Researcher: The target is a PH domain-containing protein from Caenorhabditis elegans, possibly just one domain of it: MLTFEFNNKESRFADLGEARDWLEKLEEEIALIMGMQEHCSRPTLTPKESAKNKAVVNYSAATLATLQRKKSEFEIFLKNAEDTLATVSSP

The starting binder is a nanobody: EVQLVESGGGLVQTGDSLRLSCAASGSTSRIFSMAWFRQAPGKQRELVARVIFSGITDYADFAKVRFTISRDTAKQTVYLQMSSLRPEDTAVYYCAVLTSGGTYWGQGTQVTVSS

Computed backbone of the complex, before any changes:
């Protein structure tokens, strides 16, 4: 049985369906963080609230950048895995 | 309002291992990431490692080989396994979390590595 390993064995997938499901969940997490950043970028009533929201945006920016970089790497991984499977399964 | 409790720091010798723990408690929203930072005397605080969605990890270059971050989502706890410690790893290690309710930092735990 073929298995697919991503990022030094941080993730193992039994098939490409599992890998694609994982990517979908990653995209959902990215969307949630982006929604939080948008919420925290809105005007606030007090400078204290504004500073708190800016700290959230700043910290979450690093998390988002990491997720977006990993998404790009995972897309390359999926393409390579699809290509490998196509060569094994060619009629 | 999330409270972070760090533990596991201490004085060790070069080549030793240590495991740091950070438990998140209190009224919690969704946690997006948990991370370890460190600050050595006279230096700026720097990322050591973070763990995100489904165990995606991100390590500083100095940490990639010798340190491992892990997460127990049931306990809302993050760990930093540090191996082959060197004197230059001496620092205060801080836990940080990003939640839907904001960012939170621990008070830090001292790690001192002697020759």
């Amino acid at each position: 049985m073929l298995t697919f390993e991503f990022n030094n064995k941080e993730s193992r997938f039994a098939d490409l369906g599992e890998a694609r499901d994982w990517l979908e969940k990653l995209e959902e997490e990215i969307a949630l963080i982006m929604g939080m950043q948008e919420h925290c970028s809105r005007p606030t009533l007090t400078p204290k609230e504004s500073a708190k929201n800016k700290a959230v945006v700043n910290y979450s920016a690093a998390t988002l950048a990491t997720l977006q970089r990993k998404k790009s790497e995972f897309e390359i991984f999926l393409k390579n895995a699809e290509d490998t499977l196509a060569t094994v399964s060619s009629p | 309002e999330v409270q972070l409790v760090e533990s596991g720091g201490g004085l060790v010798q070069t080549g030793d291992s240590l495991r740091l723990s950070c438990a998140a408690s209190g009224s919690t929203s969704r946690i997006f990431s948990m991370a370890w930072f460190r600050q050595a005397p006279g230096k700026q605080r720097e990322l050591v490692a973070r763990v995100i969605f489904s165990g995606i990890t991100d390590y500083a270059d100095f940490a990639k080989v010798r340190f491992t971050i892990s997460r127990d989502t049931a306990k809302q706890t993050v760990y930093l396994q540090m191996s082959s410690l060197r004197p230059e790893d001496t620092a205060v290690y801080y836990c940080a979390v990003l939640t839907s309710g904001g960012t939170y930092w621990g008070q830090g735990t001292q790690v001192t590595v002697s020759s």

How does it sit?

Modeller: All structures and binding outcomes here are computed, not measured. Numbering is sequential along each chain, not by an antibody scheme.

The binder lies across a mostly helical surface. In CDR1, R30 forms a salt bridge with target E29, beside F32 on a largely hydrophobic patch. In CDR2, F53, S54 and I56 gather around target W22, while I52 rests against target T63, T66 and L67, and D58 reaches target T66 and R69. Target Y59 is surrounded by the binder's framework residues F37 and W105 and CDR3 residues A96, L98 and T103.

Researcher: Binder S54 rests against target W22. Would you expect S54G to loosen the binder's hold?

Modeller: No, it is predicted to tighten it, and S54G enters the working design. Glycine only grazes target S11 and W22, so the gain may come from relieved crowding or an easier turn in the loop.

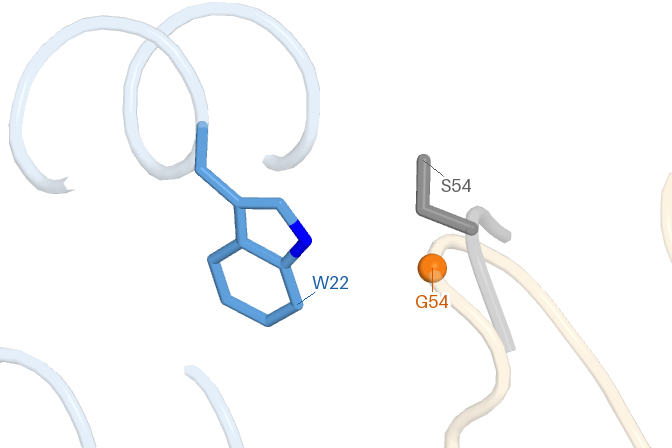
S54G beside target W22, with the old side chain gray, the new residue orange and the target blue. These views use one predicted model apiece and draw its polar contacts as dashes; the text goes by what most predictions agree on, which may be fewer bonds.

Researcher: Binder L98 lies against target M36, Y59, S60 and T63. Does L98N leave binding intact?

Modeller: No, it severely impairs predicted binding, so leucine stays. The mutant has no reliable placement on the target. A polar amide is probably a poor substitute in this largely hydrophobic site.

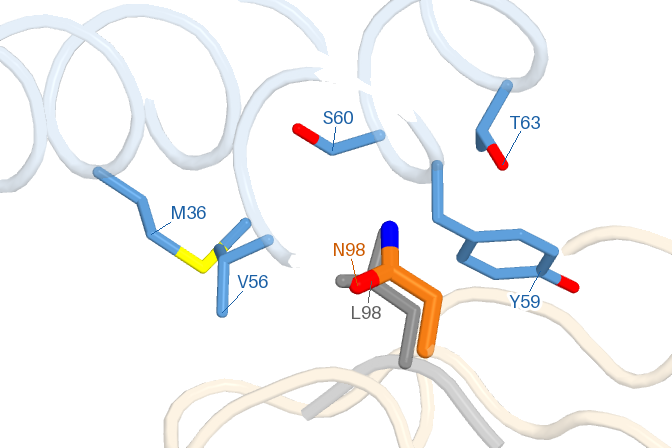
L98N with target M36, V56, Y59, S60 and T63.

Researcher: Binder T103 touches target V56 and Y59. Does T103G hurt binding?

Modeller: Yes, it hurts modelled binding and is dropped. Glycine just brushes target V56, and packing is also lost between binder W105 and target Y59, and binder D58 and target T66. A side chain here may help seat the wider interface.

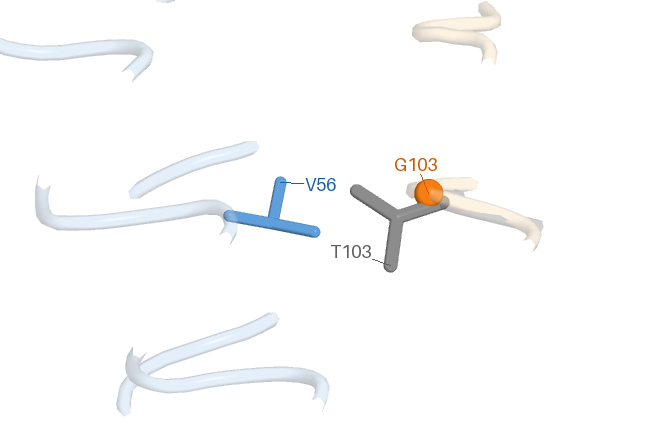
T103G near target V56, with the old binder laid onto the new pose.

Researcher: Binder I56 contacts target W22 and K70. Which way does binding move with I56T?

Modeller: Downward: predicted binding deteriorates, so isoleucine stays. Threonine keeps target K70 and hydrogen-bonds to target E10, but loses W22. The new bond apparently cannot repay the lost nonpolar contact.

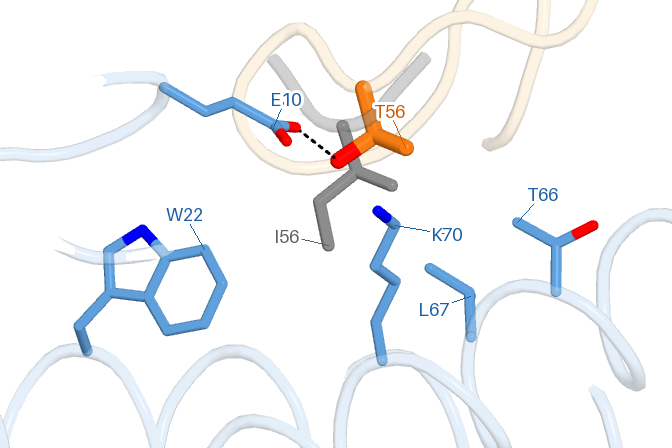
I56T with target E10, W22, T66, L67 and K70.

Researcher: Binder F32 covers target E29, L32, I33 and M36. Is binding impaired by F32D?

Modeller: Yes, heavily in the prediction, and no dependable pose emerges. Aspartate removes the ring from a hydrophobic patch and would put negative charge near target E29; both probably matter. F32 is retained.

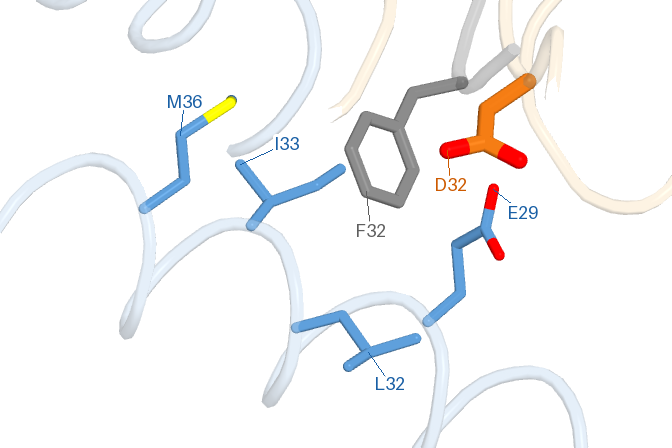
F32D laid onto the earlier design's pose, with target E29, L32, I33 and M36.

Researcher: In the working design, binder D58 touches and hydrogen-bonds to target T66. Would D58E be a step backward?

Modeller: No, a predicted step forward, and it joins S54G. Glutamate keeps those contacts and forms a salt bridge with target R69, which aspartate makes in the starting design but lacks after S54G. The extra methylene plausibly makes both partners easier to reach.

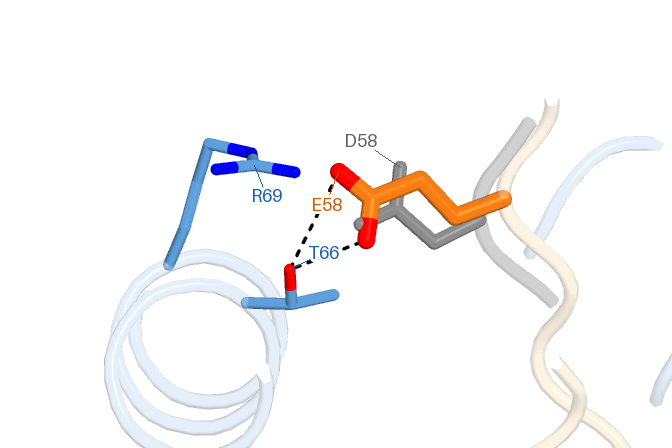
D58E with target T66 and R69.

Researcher: Back at binder L98, among target M36, Y59, S60 and T63, would you expect L98E to loosen the hold?

Modeller: Yes, the computed hold loosens greatly, and the replacement is discarded. The binder finds no convincing position, probably because burying a charge with no opposite charge nearby is costly.

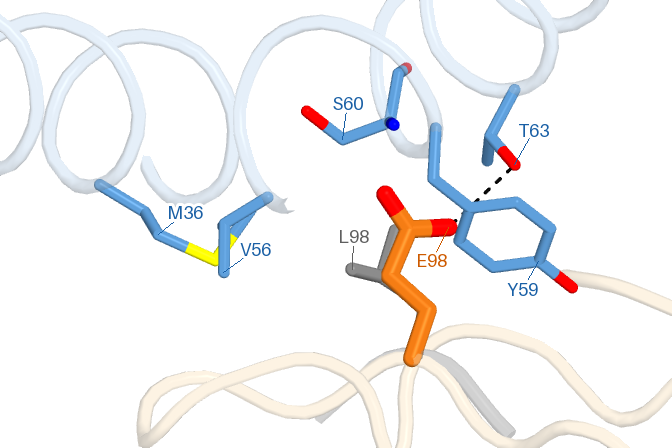
L98E with target M36, V56, Y59, S60 and T63.

Researcher: Binder E58 now engages target T66 and R69. Does E58H leave binding intact?

Modeller: No, predicted binding is badly impaired, so glutamate stays. There is no trustworthy pose to inspect, but histidine lacks the negative charge that suits target R69, and its ring may fit poorly against T66.

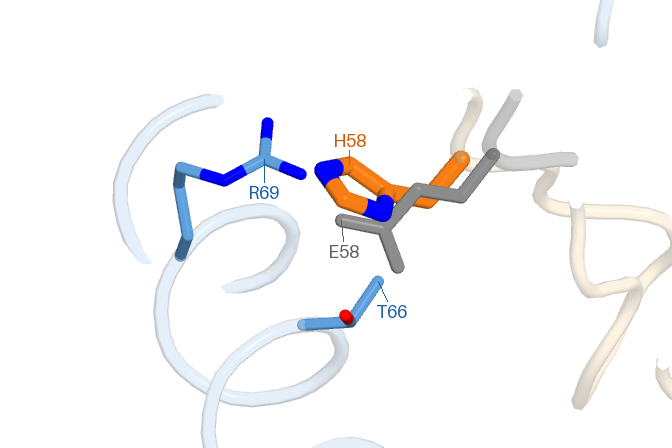
E58H with target T66 and R69.

Researcher: Binder F53 nestles among target W22, K25, L26 and E29. Does F53K hurt binding?

Modeller: Yes, it hurts modelled binding greatly and is rejected. The mutant's placement is uncertain. Lysine could in principle pair with target E29, but it likely loses the ring's broad packing while bringing positive charge near target K25.

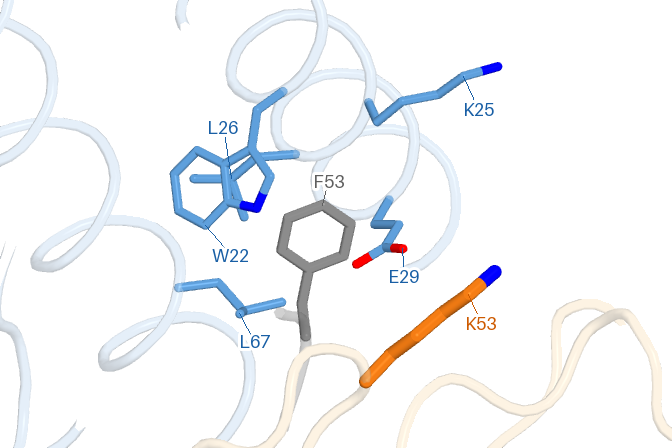
F53K with target W22, K25, L26, E29 and L67.

Researcher: I56V shortens the binder side chain that touches target W22 and K70. In which direction does binding change, if any?

Modeller: Downward: computed binding weakens, and I56 remains. Valine reaches target K70 but not W22. Threonine loses the same contact, which suggests that reach matters here and that being nonpolar is not enough.

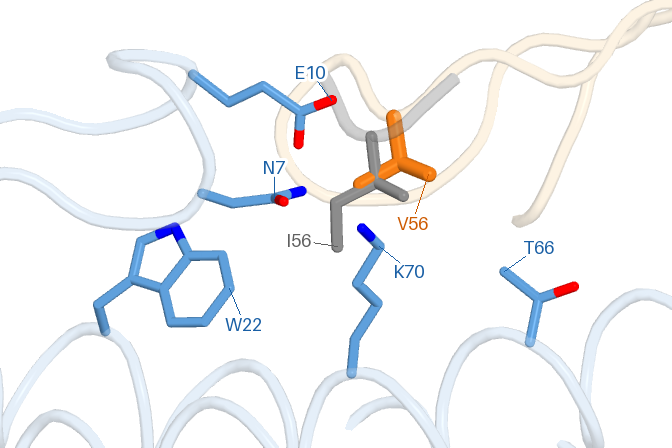
I56V with target N7, E10, W22, T66 and K70.

Researcher: Binder G54 only skims target S11 and W22. Is binding impaired by G54W?

Modeller: Yes, it is predicted to be strongly impaired, so glycine is kept. Despite its size, tryptophan makes no consistent target contact. With glycine also ahead of serine, this position seems to favor minimal bulk or a backbone shape that glycine adopts easily.

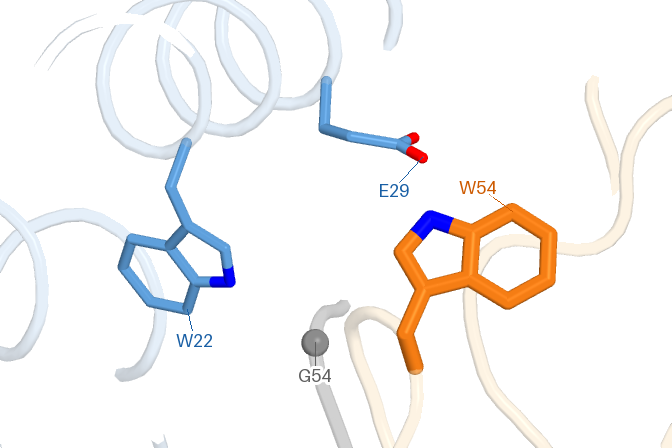
G54W with target W22 and E29.

Researcher: Binder S100, in CDR3, lightly touches target M36. Would S100T be a step backward?

Modeller: No, the prediction is more like standing still, and the working design keeps serine. Threonine makes the same faint contact, so its added methyl group probably finds little to do at this edge.

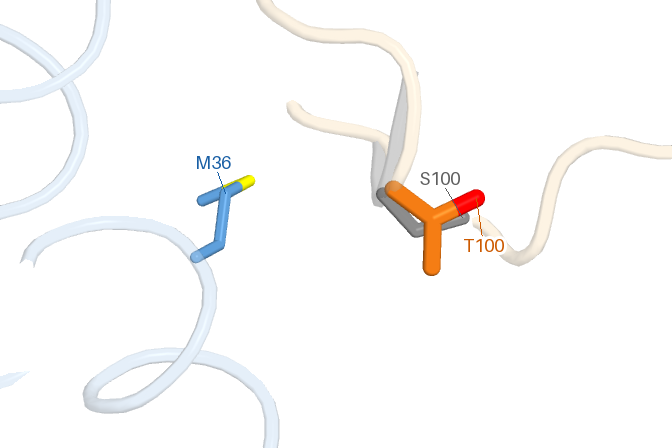
S100T with target M36.

Researcher: Binder R30 pairs with target E29 and leans on target L32. Would you expect R30S to loosen the hold?

Modeller: Yes, the predicted hold loosens sharply, with no well-defined pose, so arginine stays. Serine is short and uncharged, and presumably supplies neither the salt bridge nor the packing.

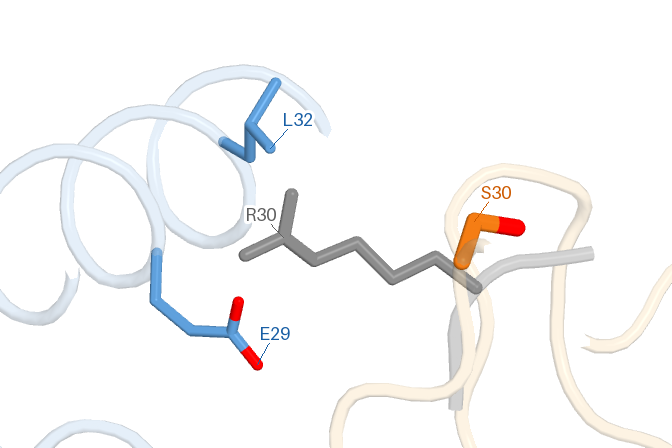
R30S with target E29 and L32.

Researcher: Binder G102, in CDR3, just grazes target V56. Does G102R leave binding intact?

Modeller: No, it impairs modelled binding and is left out. Arginine lies against target K52, putting like charges together, and binder L98 loses contact with target T63. Repulsion is the likely cause of the decline.

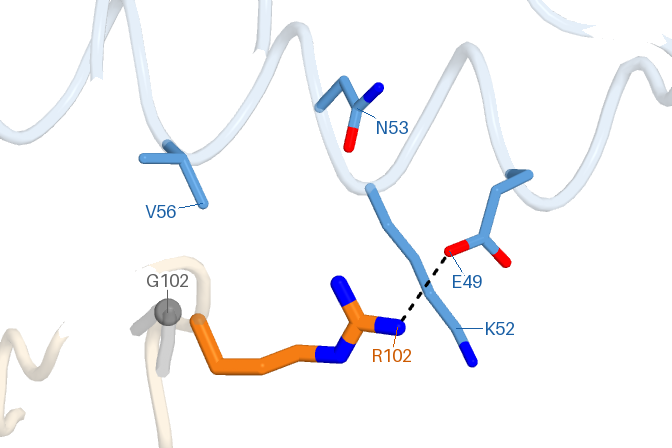
G102R with target E49, K52, N53 and V56.

Researcher: Binder I31, in CDR1, has only marginal contact with target E29. Does I31Q hurt binding?

Modeller: Yes, it is predicted to hurt, so I31 stays. Glutamine touches target E29 just as lightly, while binder L98 loses target T63. The local contacts do not explain the result; isoleucine may help shape the loop.

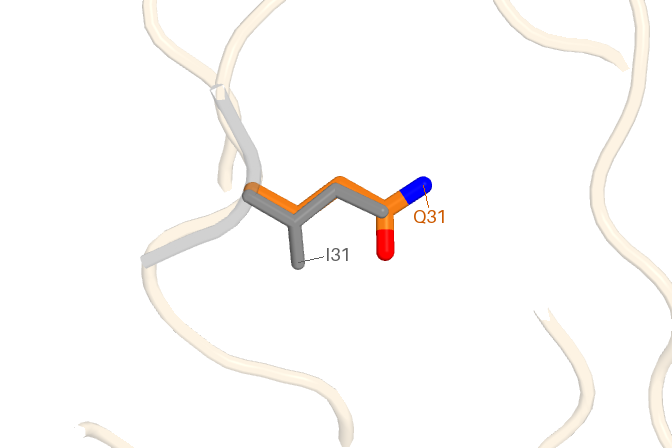
I31Q, with no target residue close enough to be drawn.

Researcher: L98F puts a ring where the binder's leucine meets target M36, Y59, S60 and T63. Which way does binding go?

Modeller: Steeply downward in the prediction, so leucine is kept. Phenylalanine retains target M36, Y59 and S60 and trades T63 for I33. Meanwhile binder A96 loses target Y59, and binder T103 loses target V56. The ring probably pushes its neighbors out of place. Taken with the asparagine and glutamate mutants, this suggests a site that selects for both size and hydrophobicity.

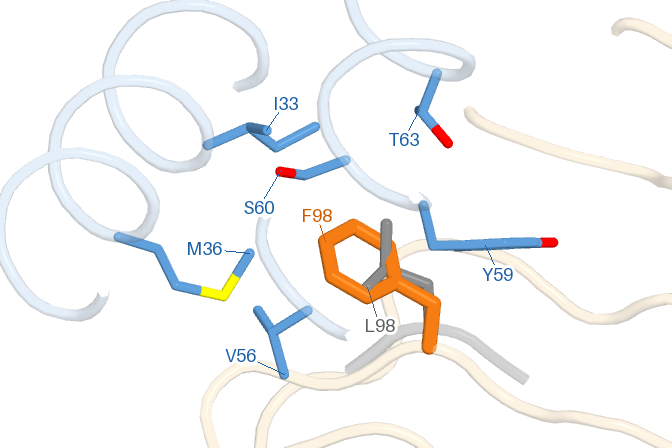
L98F with target I33, M36, V56, Y59, S60 and T63.

Researcher: Binder T103 sits against target V56 and Y59. Is binding impaired by T103L?

Modeller: Not at all; predicted binding is enhanced, and T103L joins the working design. Leucine packs against target Y59 but not V56, and binder L98 loses target T63. The contacts alone do not explain the gain, though a larger nonpolar side chain may suit the tyrosine ring better, consistent with glycine's poorer showing.

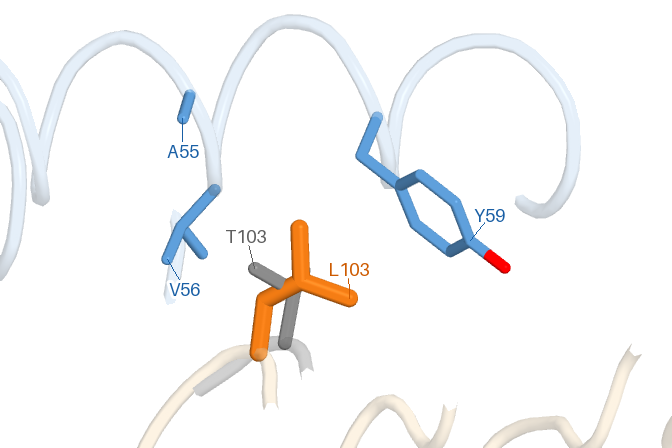
T103L with target A55, V56 and Y59.

Researcher: Binder F53 contacts target W22, K25, L26 and E29. Would F53L be a step backward?

Modeller: Yes, computed binding worsens, and phenylalanine stays. Leucine keeps only target E29. Since lysine also fares badly, the site probably needs a broad aromatic surface to reach target W22, K25 and L26.

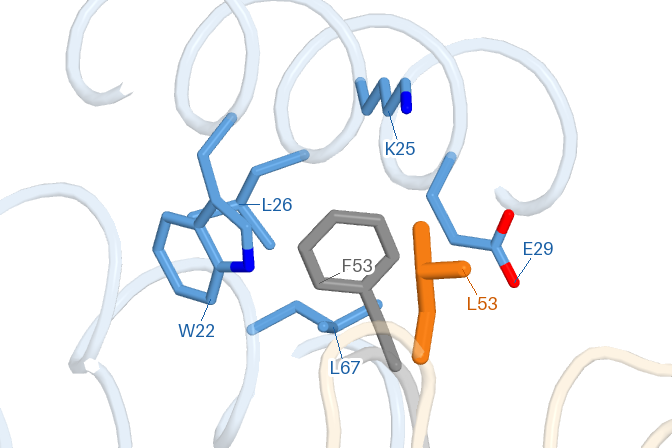
F53L with target W22, K25, L26, E29 and L67.

Researcher: Which design comes out best overall?

Modeller: The one carrying S54G, D58E and T103L. Its interface is confidently modelled, and it is predicted to bind far better than the starting design. Its sequence is: EVQLVESGGGLVQTGDSLRLSCAASGSTSRIFSMAWFRQAPGKQRELVARVIFGGITEYADFAKVRFTISRDTAKQTVYLQMSSLRPEDTAVYYCAVLTSGGLYWGQGTQVTVSS

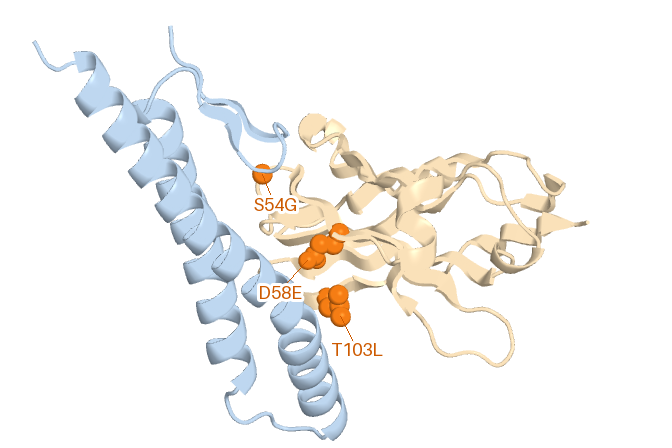
The whole final complex, with the target pale blue, the binder pale orange and the replacements S54G, D58E and T103L as orange spheres.

Researcher: What does this target want from a binder?

Modeller: The predictions favor closely fitted hydrophobic side chains along its helices. That means aromatic rings at binder 32, over target L32, I33 and M36, and at binder 53, beside target W22 and L26. Around target Y59, they favor leucine at binder 98 and 103. Binder F37, A96 and W105 also meet that tyrosine, and binder I52 lies farther along its helix, but no mutant tests them.

Among charged residues, they favor binder R30 facing target E29, and binder E58 hydrogen-bonding to target T66. Glutamate's salt bridge to target R69 is absent from the final model, so its role is less certain. Glycine is preferred at binder 54 and isoleucine at 31 and 56, although I56 ends up packing only against target K70. Binder 100 accepts serine or threonine.

The predictions argue against charge at binder 32 or 53, polar or aromatic residues at 98, bulk at 54, smaller side chains at 53, 56 or 103, removing the charge at 30 or 58, and a positive charge at 102 next to target K52.